# Fitting a helical minibinder to an Aha1-like domain

The surface covered by this binder ran from a loop rich in proline and tryptophan, across strands and loops carrying methionines and acidic side chains, to a helical stretch of the target. It belonged to an Activator of Hsp90 ATPase homologue 1/2-like C-terminal domain-containing protein from Pseudomonadota.

Target sequence: MSHELKIERIIDAPAAIVWQAWTEHYAEWFVPRPWTVELLENDLRTGGRSAMVMRGPNGEEMPSEGVYLEVVPQQRIVSTDAFQAGWVPAGPFMVRIDEFTDEGGKTRYTAVARHWTPEARDQHAAMGFEAGWNAATDQLEEVVARMVTTTNSASSPQPCAGVQCSANAQA

The starting minibinder, 73 residues long: DDEDKKARKELKKELEKELDRFVERFGLDEDSEAVKAMRQAIKDIVKNAASPEEIENQFKKRMSYLSIYAYLQ

Predicted starting complex, target first:
């Protein structure tokens, strides 16, 4: 589709984990460093408000606001800047579609920017879509990797409960 | 009608100056694809947006993407 730009990544974690990283750590990964995100609201439901202030290293301050159009747990998130919460029309740039597909214990993650015109798509591409969205996705993968390491460390098999499980069952 | 066209022309000049200051501040190449794309975006926004408030809102959205791009260079 001539109005779209896309990132696709195979992330080495189940969709549930990638979804959790995406949704629960949104402020950590969504905007490339050295920008930071002050999260004002992230109401993950149809019609829910997505609002933040992106802050740059030299005092830049860029509010961003939109709504979620569809939230399907562990599968898909659709959002847009064409509305603010309460269905208030706004000057749109894109619809964003995030999809999480489980593939053998890994996740095929896609993030699509769908624009209103081919010209807007081309302008977004020229202004660094590829570099910016890949940098953010690298940050998402960092969060995922941290969560997998933490989850694995917290999950210990229980030892045999006093039954003749010999620690020295020669192995 | 003629007042609207005049207002849009003046706003376009102001936004182009703001872009020029940004380009100078970040040392961006004014002939780069990114800066050319932003100049075209200003033209499209000024022409097509419903009101001056919408022109400014749409400009700010596009400048945020260009600003992120500038730091990734």

The binder's helix 3 made most of the contacts. Helix 2 lay against the target's Q123 and M127, and helix 1 reached the target's E60. All structures and binding effects described here were predicted by computation, and none was measured. Each design was made from the running best and compared with it.

## Helix 3 and the target's acidic residues

The first design carried Y71→F, near the end of helix 3, and it ranked far worse. The tyrosine had packed against the target's P34, W35, P57 and E60 while hydrogen bonding to N58 and E60. Phenylalanine kept only the proline contacts, and the binder's L66 and S67 also slipped off their partners. Since the edit removed just a hydroxyl, that group probably held the ring in place by tying it to the polar side of the site.

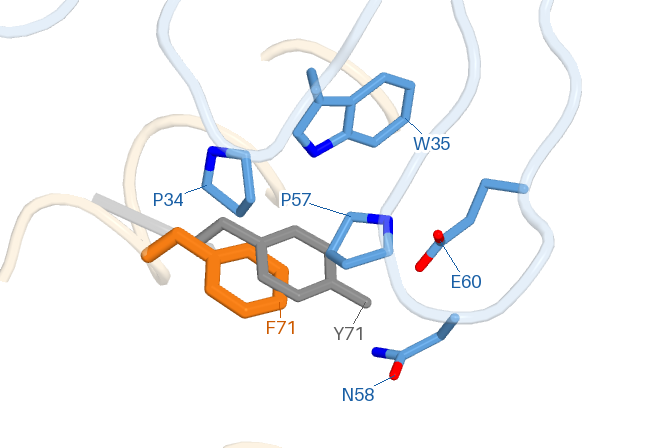
Y71→F beside the target's P34, W35, P57, N58 and E60, with the old side chain in gray, the new one in orange and target residues in blue. Dashes in these pictures mark polar contacts in a single prediction; the text counts only contacts that most of the models share.

K61→E together with L66→K was predicted to destabilize the complex severely. The binder's K61 had formed a salt bridge with the target's D81 and hydrogen bonds to the backbone of D81 and G91, while L66 had rested on the target's M127. The new design had no reliable placement on the target. An acid facing an acid and a charge beside a methionine were both plausible causes, but their effects could not be separated.

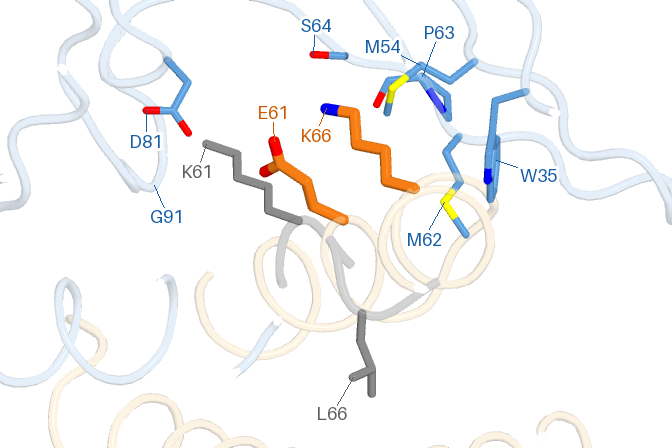
K61→E and L66→K laid onto the earlier design's pose, with target residues including W35, M62, D81 and G91.

The calculation disfavored R25→M in helix 1 combined with A34→K in helix 2. Methionine gave up the arginine's salt bridge to the target's E60 and found no lasting partner. The lysine packed on the target's M127, which alanine had only grazed. Elsewhere, the binder's Y69 gained contacts with the target's H124 and F129, but Y71 lost its hold on E60. The loosening around that glutamate may have outweighed the gains, though neither edit was tested alone. The starting design remained the running best.

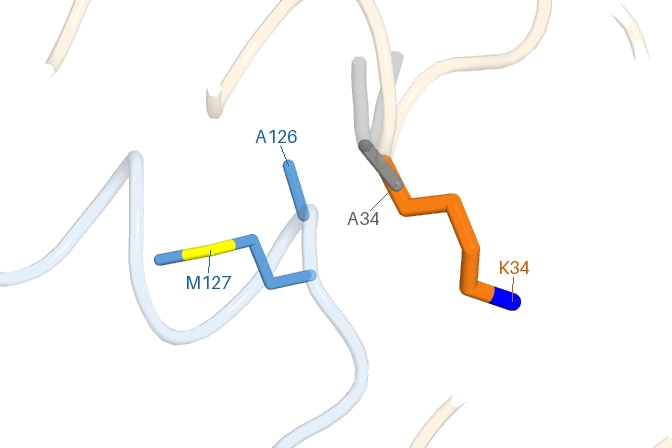
A34→K next to the target's A126 and M127.

## Around the target's G91, F93 and M127

Next came Q58→S and Y65→R, both in helix 3, and the pair ranked better. Serine only brushed the target's G91 and P92, where glutamine had packed on G91. Arginine lay against the target's F93 as tyrosine had, something its long chain and flat, charged tip are suited to. The binder's K61 gained packing on G91, while its E54 lost a hydrogen bond there. These small shifts did not clearly explain the gain or assign it to either edit. Both were carried forward in the new running best.

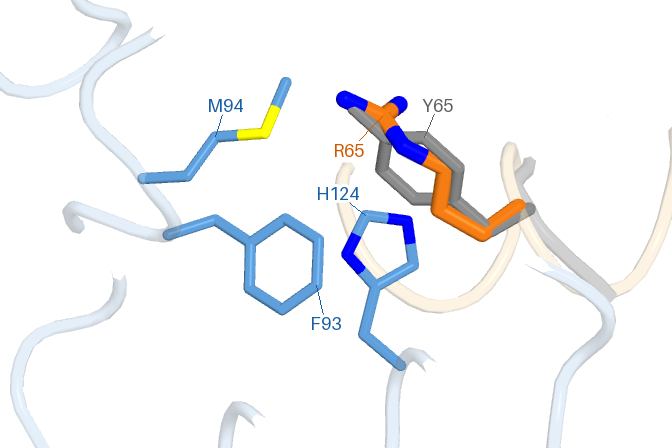
Y65→R with the target's F93, M94 and H124.

A design with S58→Y and L72→A was expected to hurt binding greatly. The serine had sat close to the target's G91 and P92, and the leucine had covered the target's A131 at the far end of helix 3. After the edits, the binder's position was uncertain. Tyrosine might have crowded the loop, alanine might have left a hydrophobic gap, or both.

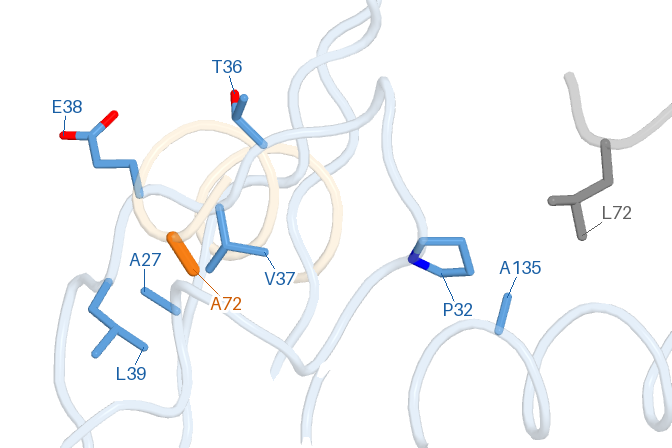
L72→A laid onto the earlier design's pose, with target residues including P32, T36, V37 and A135.

In helix 2, M38→L with Q40→W also ranked far worse. The binder's M38 had packed on the target's M127, and Q40 had only skimmed the target's Q123. No dependable complex emerged to show what the replacements did. Leucine is branched and less adaptable than methionine, and tryptophan is much bulkier than glutamine, so either could have spoiled the fit.

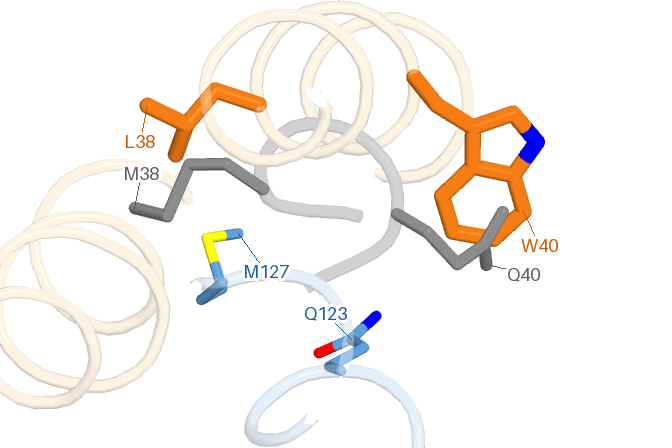
M38→L and Q40→W near the target's Q123 and M127.

## The center of the interface

On its own, K61→R left the predicted binding about unchanged. Like the lysine, arginine packed on the target's D81 and hydrogen bonded to the backbone of D81 and G91. It lost the packing on G91, but formed a salt bridge with D81 and reached the backbone of A90. Either long, positive donor seemed to suit this cluster of oxygen atoms. The running best kept its lysine.

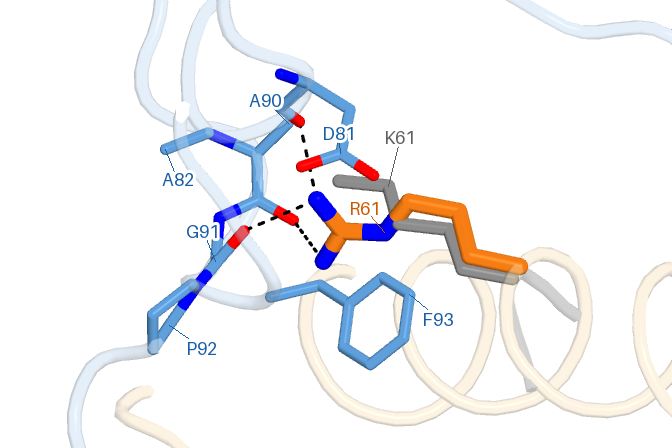
K61→R among the target's D81, A90, G91 and neighboring residues.

When K61→R was paired with I68→E, the calculation strongly disfavored the result. Arginine again bonded to the backbone of the target's D81 and G91, and this time to that of the target's E65. The binder's I68 had nestled against the target's V31, P32 and W35. Glutamate instead packed on P32 and M54, with a backbone hydrogen bond to W35. Because the arginine alone had been neutral, I68→E was the likely cause, presumably by replacing snug hydrophobic packing with a charge that is costly to bury.

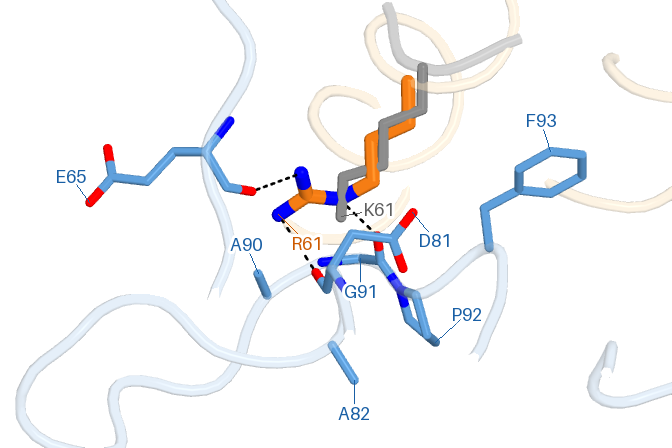
K61→R in the design that also carried I68→E, with target residues including E65, D81, A90 and G91.

The single edit M38→R was predicted to destabilize the complex greatly. Methionine had lain against the target's M127, and with arginine the binder could no longer be placed with confidence. Here the loss belonged to one position. A flexible, uncharged side chain appeared to fit this spot, although the edit might also have disturbed the packing of the binder's own helices.

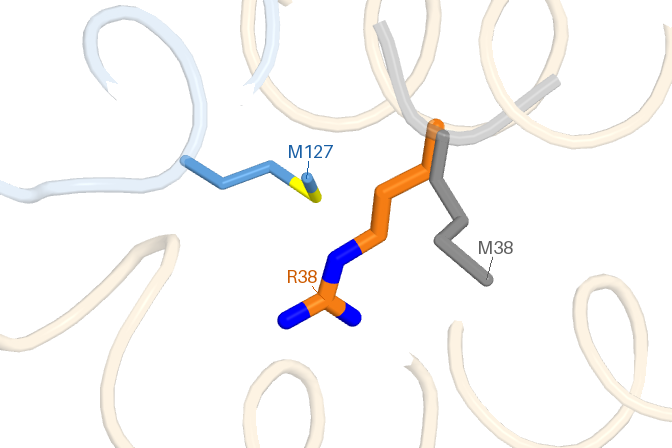
M38→R laid onto the earlier design's pose, beside the target's M127.

R65→L ranked about level with the running best. Leucine preserved the arginine's packing on the target's F93 and also touched H124 and M127, while the binder's K61 lost its packing on G91. The broader contact brought no predicted benefit, and the result suggested that a positive charge was not required at position 65. Arginine stayed.

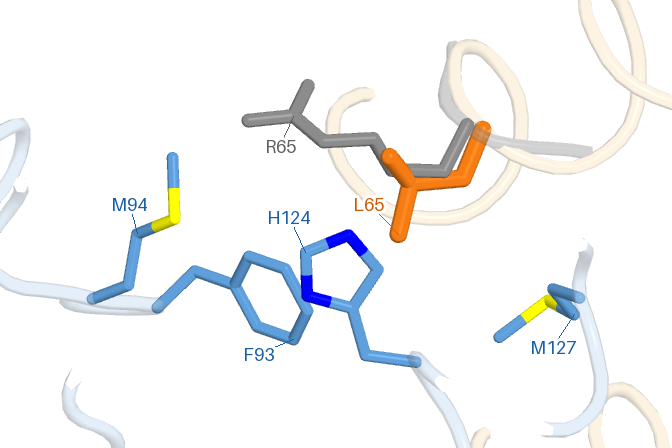
R65→L with the target's F93, M94, H124 and M127.

## The rim and the flanks of helix 3

N57→Q, early in helix 3, was favored by the calculation. Asparagine had hardly reached the target's A90 and G91. Glutamine, longer by one methylene, packed on both and hydrogen bonded to the backbone of G91. The binder's E54 also settled against A90, and its S58 bonded to the backbone of the target's P92. Glycine leaves the main chain exposed, so a polar side chain able to reach it probably helped seat this end of the helix. The edit joined the running best.

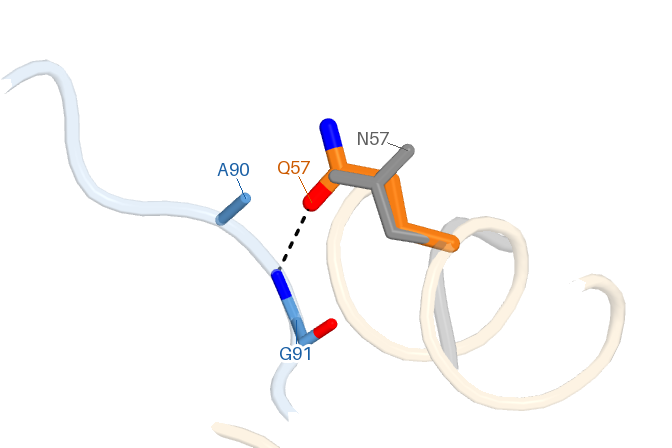
N57→Q beside the target's A90 and G91.

Back in helix 2, A37→G was expected to hurt. Alanine's methyl group had packed on the target's Q123, and glycine made only a glancing contact. Glycine also tends to weaken helices, so the cost could have come from lost packing, a looser helix 2, or both.

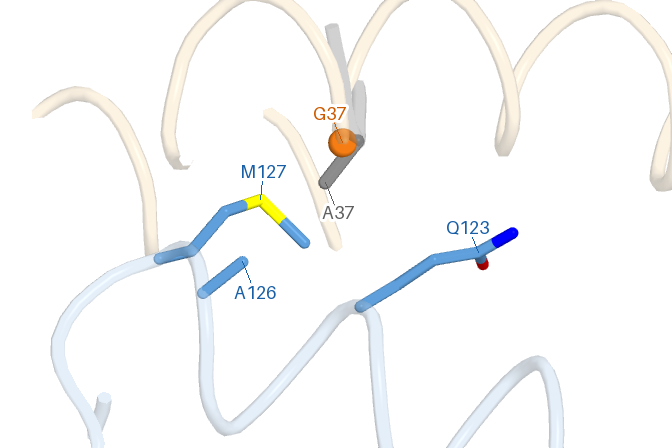
A37→G facing the target's Q123, A126 and M127.

Combining F26→R in helix 1 with I55→A in helix 3 made little difference to the ranking. Position 26 stayed at the fringe of the target's E60, and position 55 had no persistent target contact before or after. The binder's R25 lost its salt bridge to E60, and L66 lost its packing on the target's M127, so neither contact looked essential in this setting. The edits were not kept.

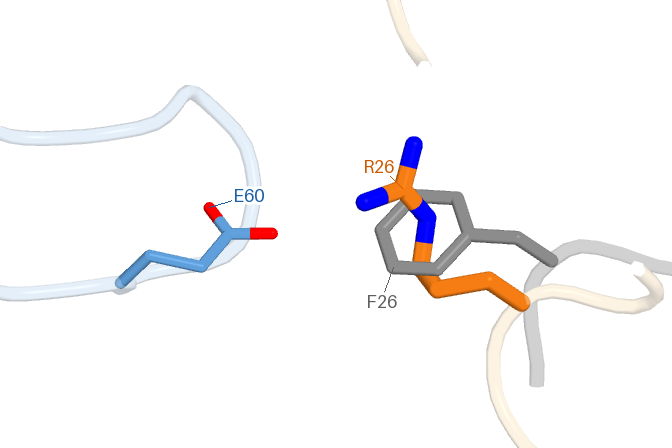
F26→R near the target's E60.

A design joining A37→G with R62→A ranked worse. Glycine again lost the packing on the target's Q123. The binder's R62 had stretched across the target's F93 and M127, whereas alanine scarcely met M127. Neighbors rearranged, with the binder's K61 gaining a salt bridge to D81 and S58 losing its bond to P92. Since A37→G alone had already been disfavored, this design could not establish a separate cost for losing the arginine.

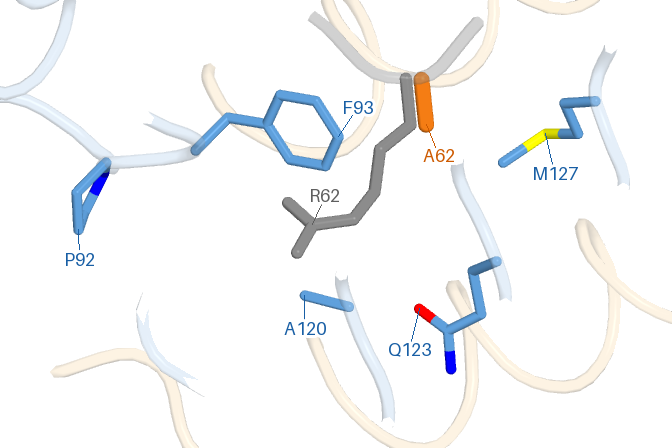
R62→A with target residues including F93, Q123 and M127.

With Q57→S and S67→M, the complex was predicted to be about as stable as before. Serine at 57 kept the hydrogen bond to the target's G91 backbone but gave up packing on A90 and G91, and the binder's S58 lost its bond to P92. Methionine at 67 retained the contacts with the target's W35 and M62 and added E60. Each edit might have been harmless, or a gain might have offset a loss. The running best was unchanged.

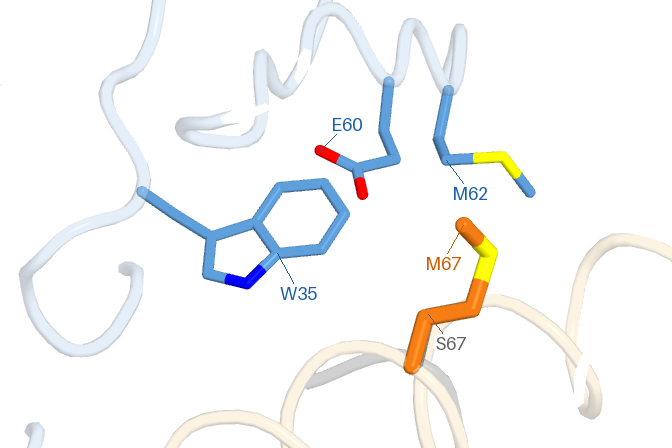
S67→M against the target's W35, E60 and M62.

R65→E together with S67→F was heavily disfavored by the calculation. The binder's R65 had packed on the target's F93, and S67 on the target's W35 and M62, but the edited design had no trustworthy binding position. Glutamate may have been a poor partner for the aromatic ring, or rigid phenylalanine may have clashed where flexible methionine had fitted. The pair left the cause open.

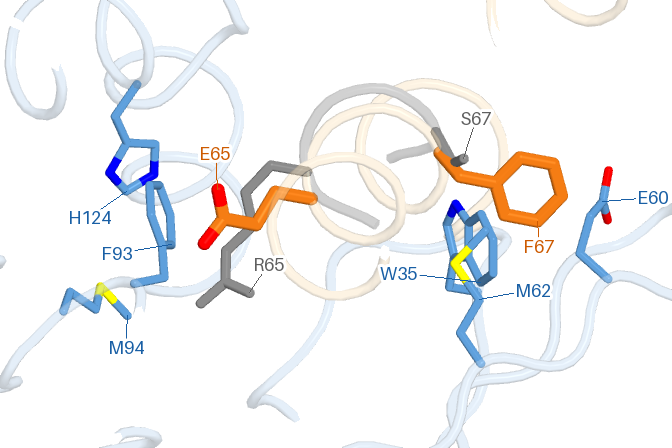
S67→F and R65→E laid onto the earlier design's pose, with target residues including W35, M62, F93 and H124.

## The whole interface

The best design overall carried N57→Q, Q58→S and Y65→R. It ranked better than the start, and its interface was predicted with confidence.

Its sequence: DDEDKKARKELKKELEKELDRFVERFGLDEDSEAVKAMRQAIKDIVKNAASPEEIEQSFKKRMSRLSIYAYLQ

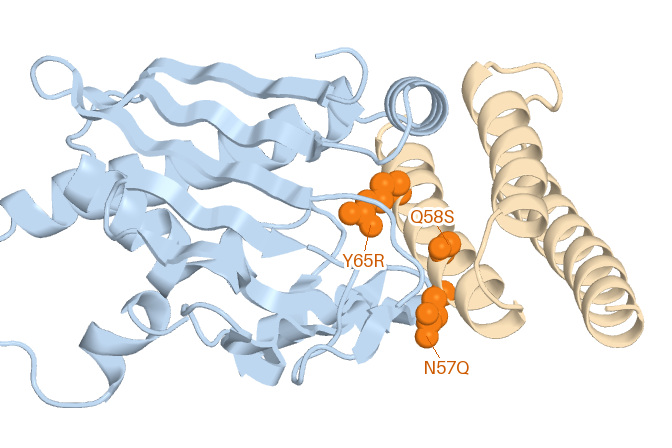
The final complex, with the target in pale blue, the binder in pale orange and the side chains that differ from the start as orange spheres.

The predictions favored a binder anchored along helix 3. Near its end, they preferred tyrosine at 71, with a ring for the target's P34, W35 and P57 and a hydroxyl for N58 and E60, and a hydrophobic residue at 68 against V31, P32 and W35. At 61, lysine or arginine suited the target's D81 and nearby backbone. At 57, glutamine reached the target's G91 better than asparagine did, with a small serine beside it at 58. Position 65 accepted arginine or leucine over the target's F93. In helix 2, the calculation favored alanine at 37 against the target's Q123 and methionine at 38 against M127.

The clearest things to avoid, by these predictions, were removing the hydroxyl at 71, placing glutamate at 68 or arginine at 38, and trimming 37 to glycine. Acids at 61 or 65, lysine at 66, aromatic rings at 40, 58 or 67, leucine at 38 and alanine at 72 appeared only in disfavored pairs, so they remained suspects rather than isolated causes.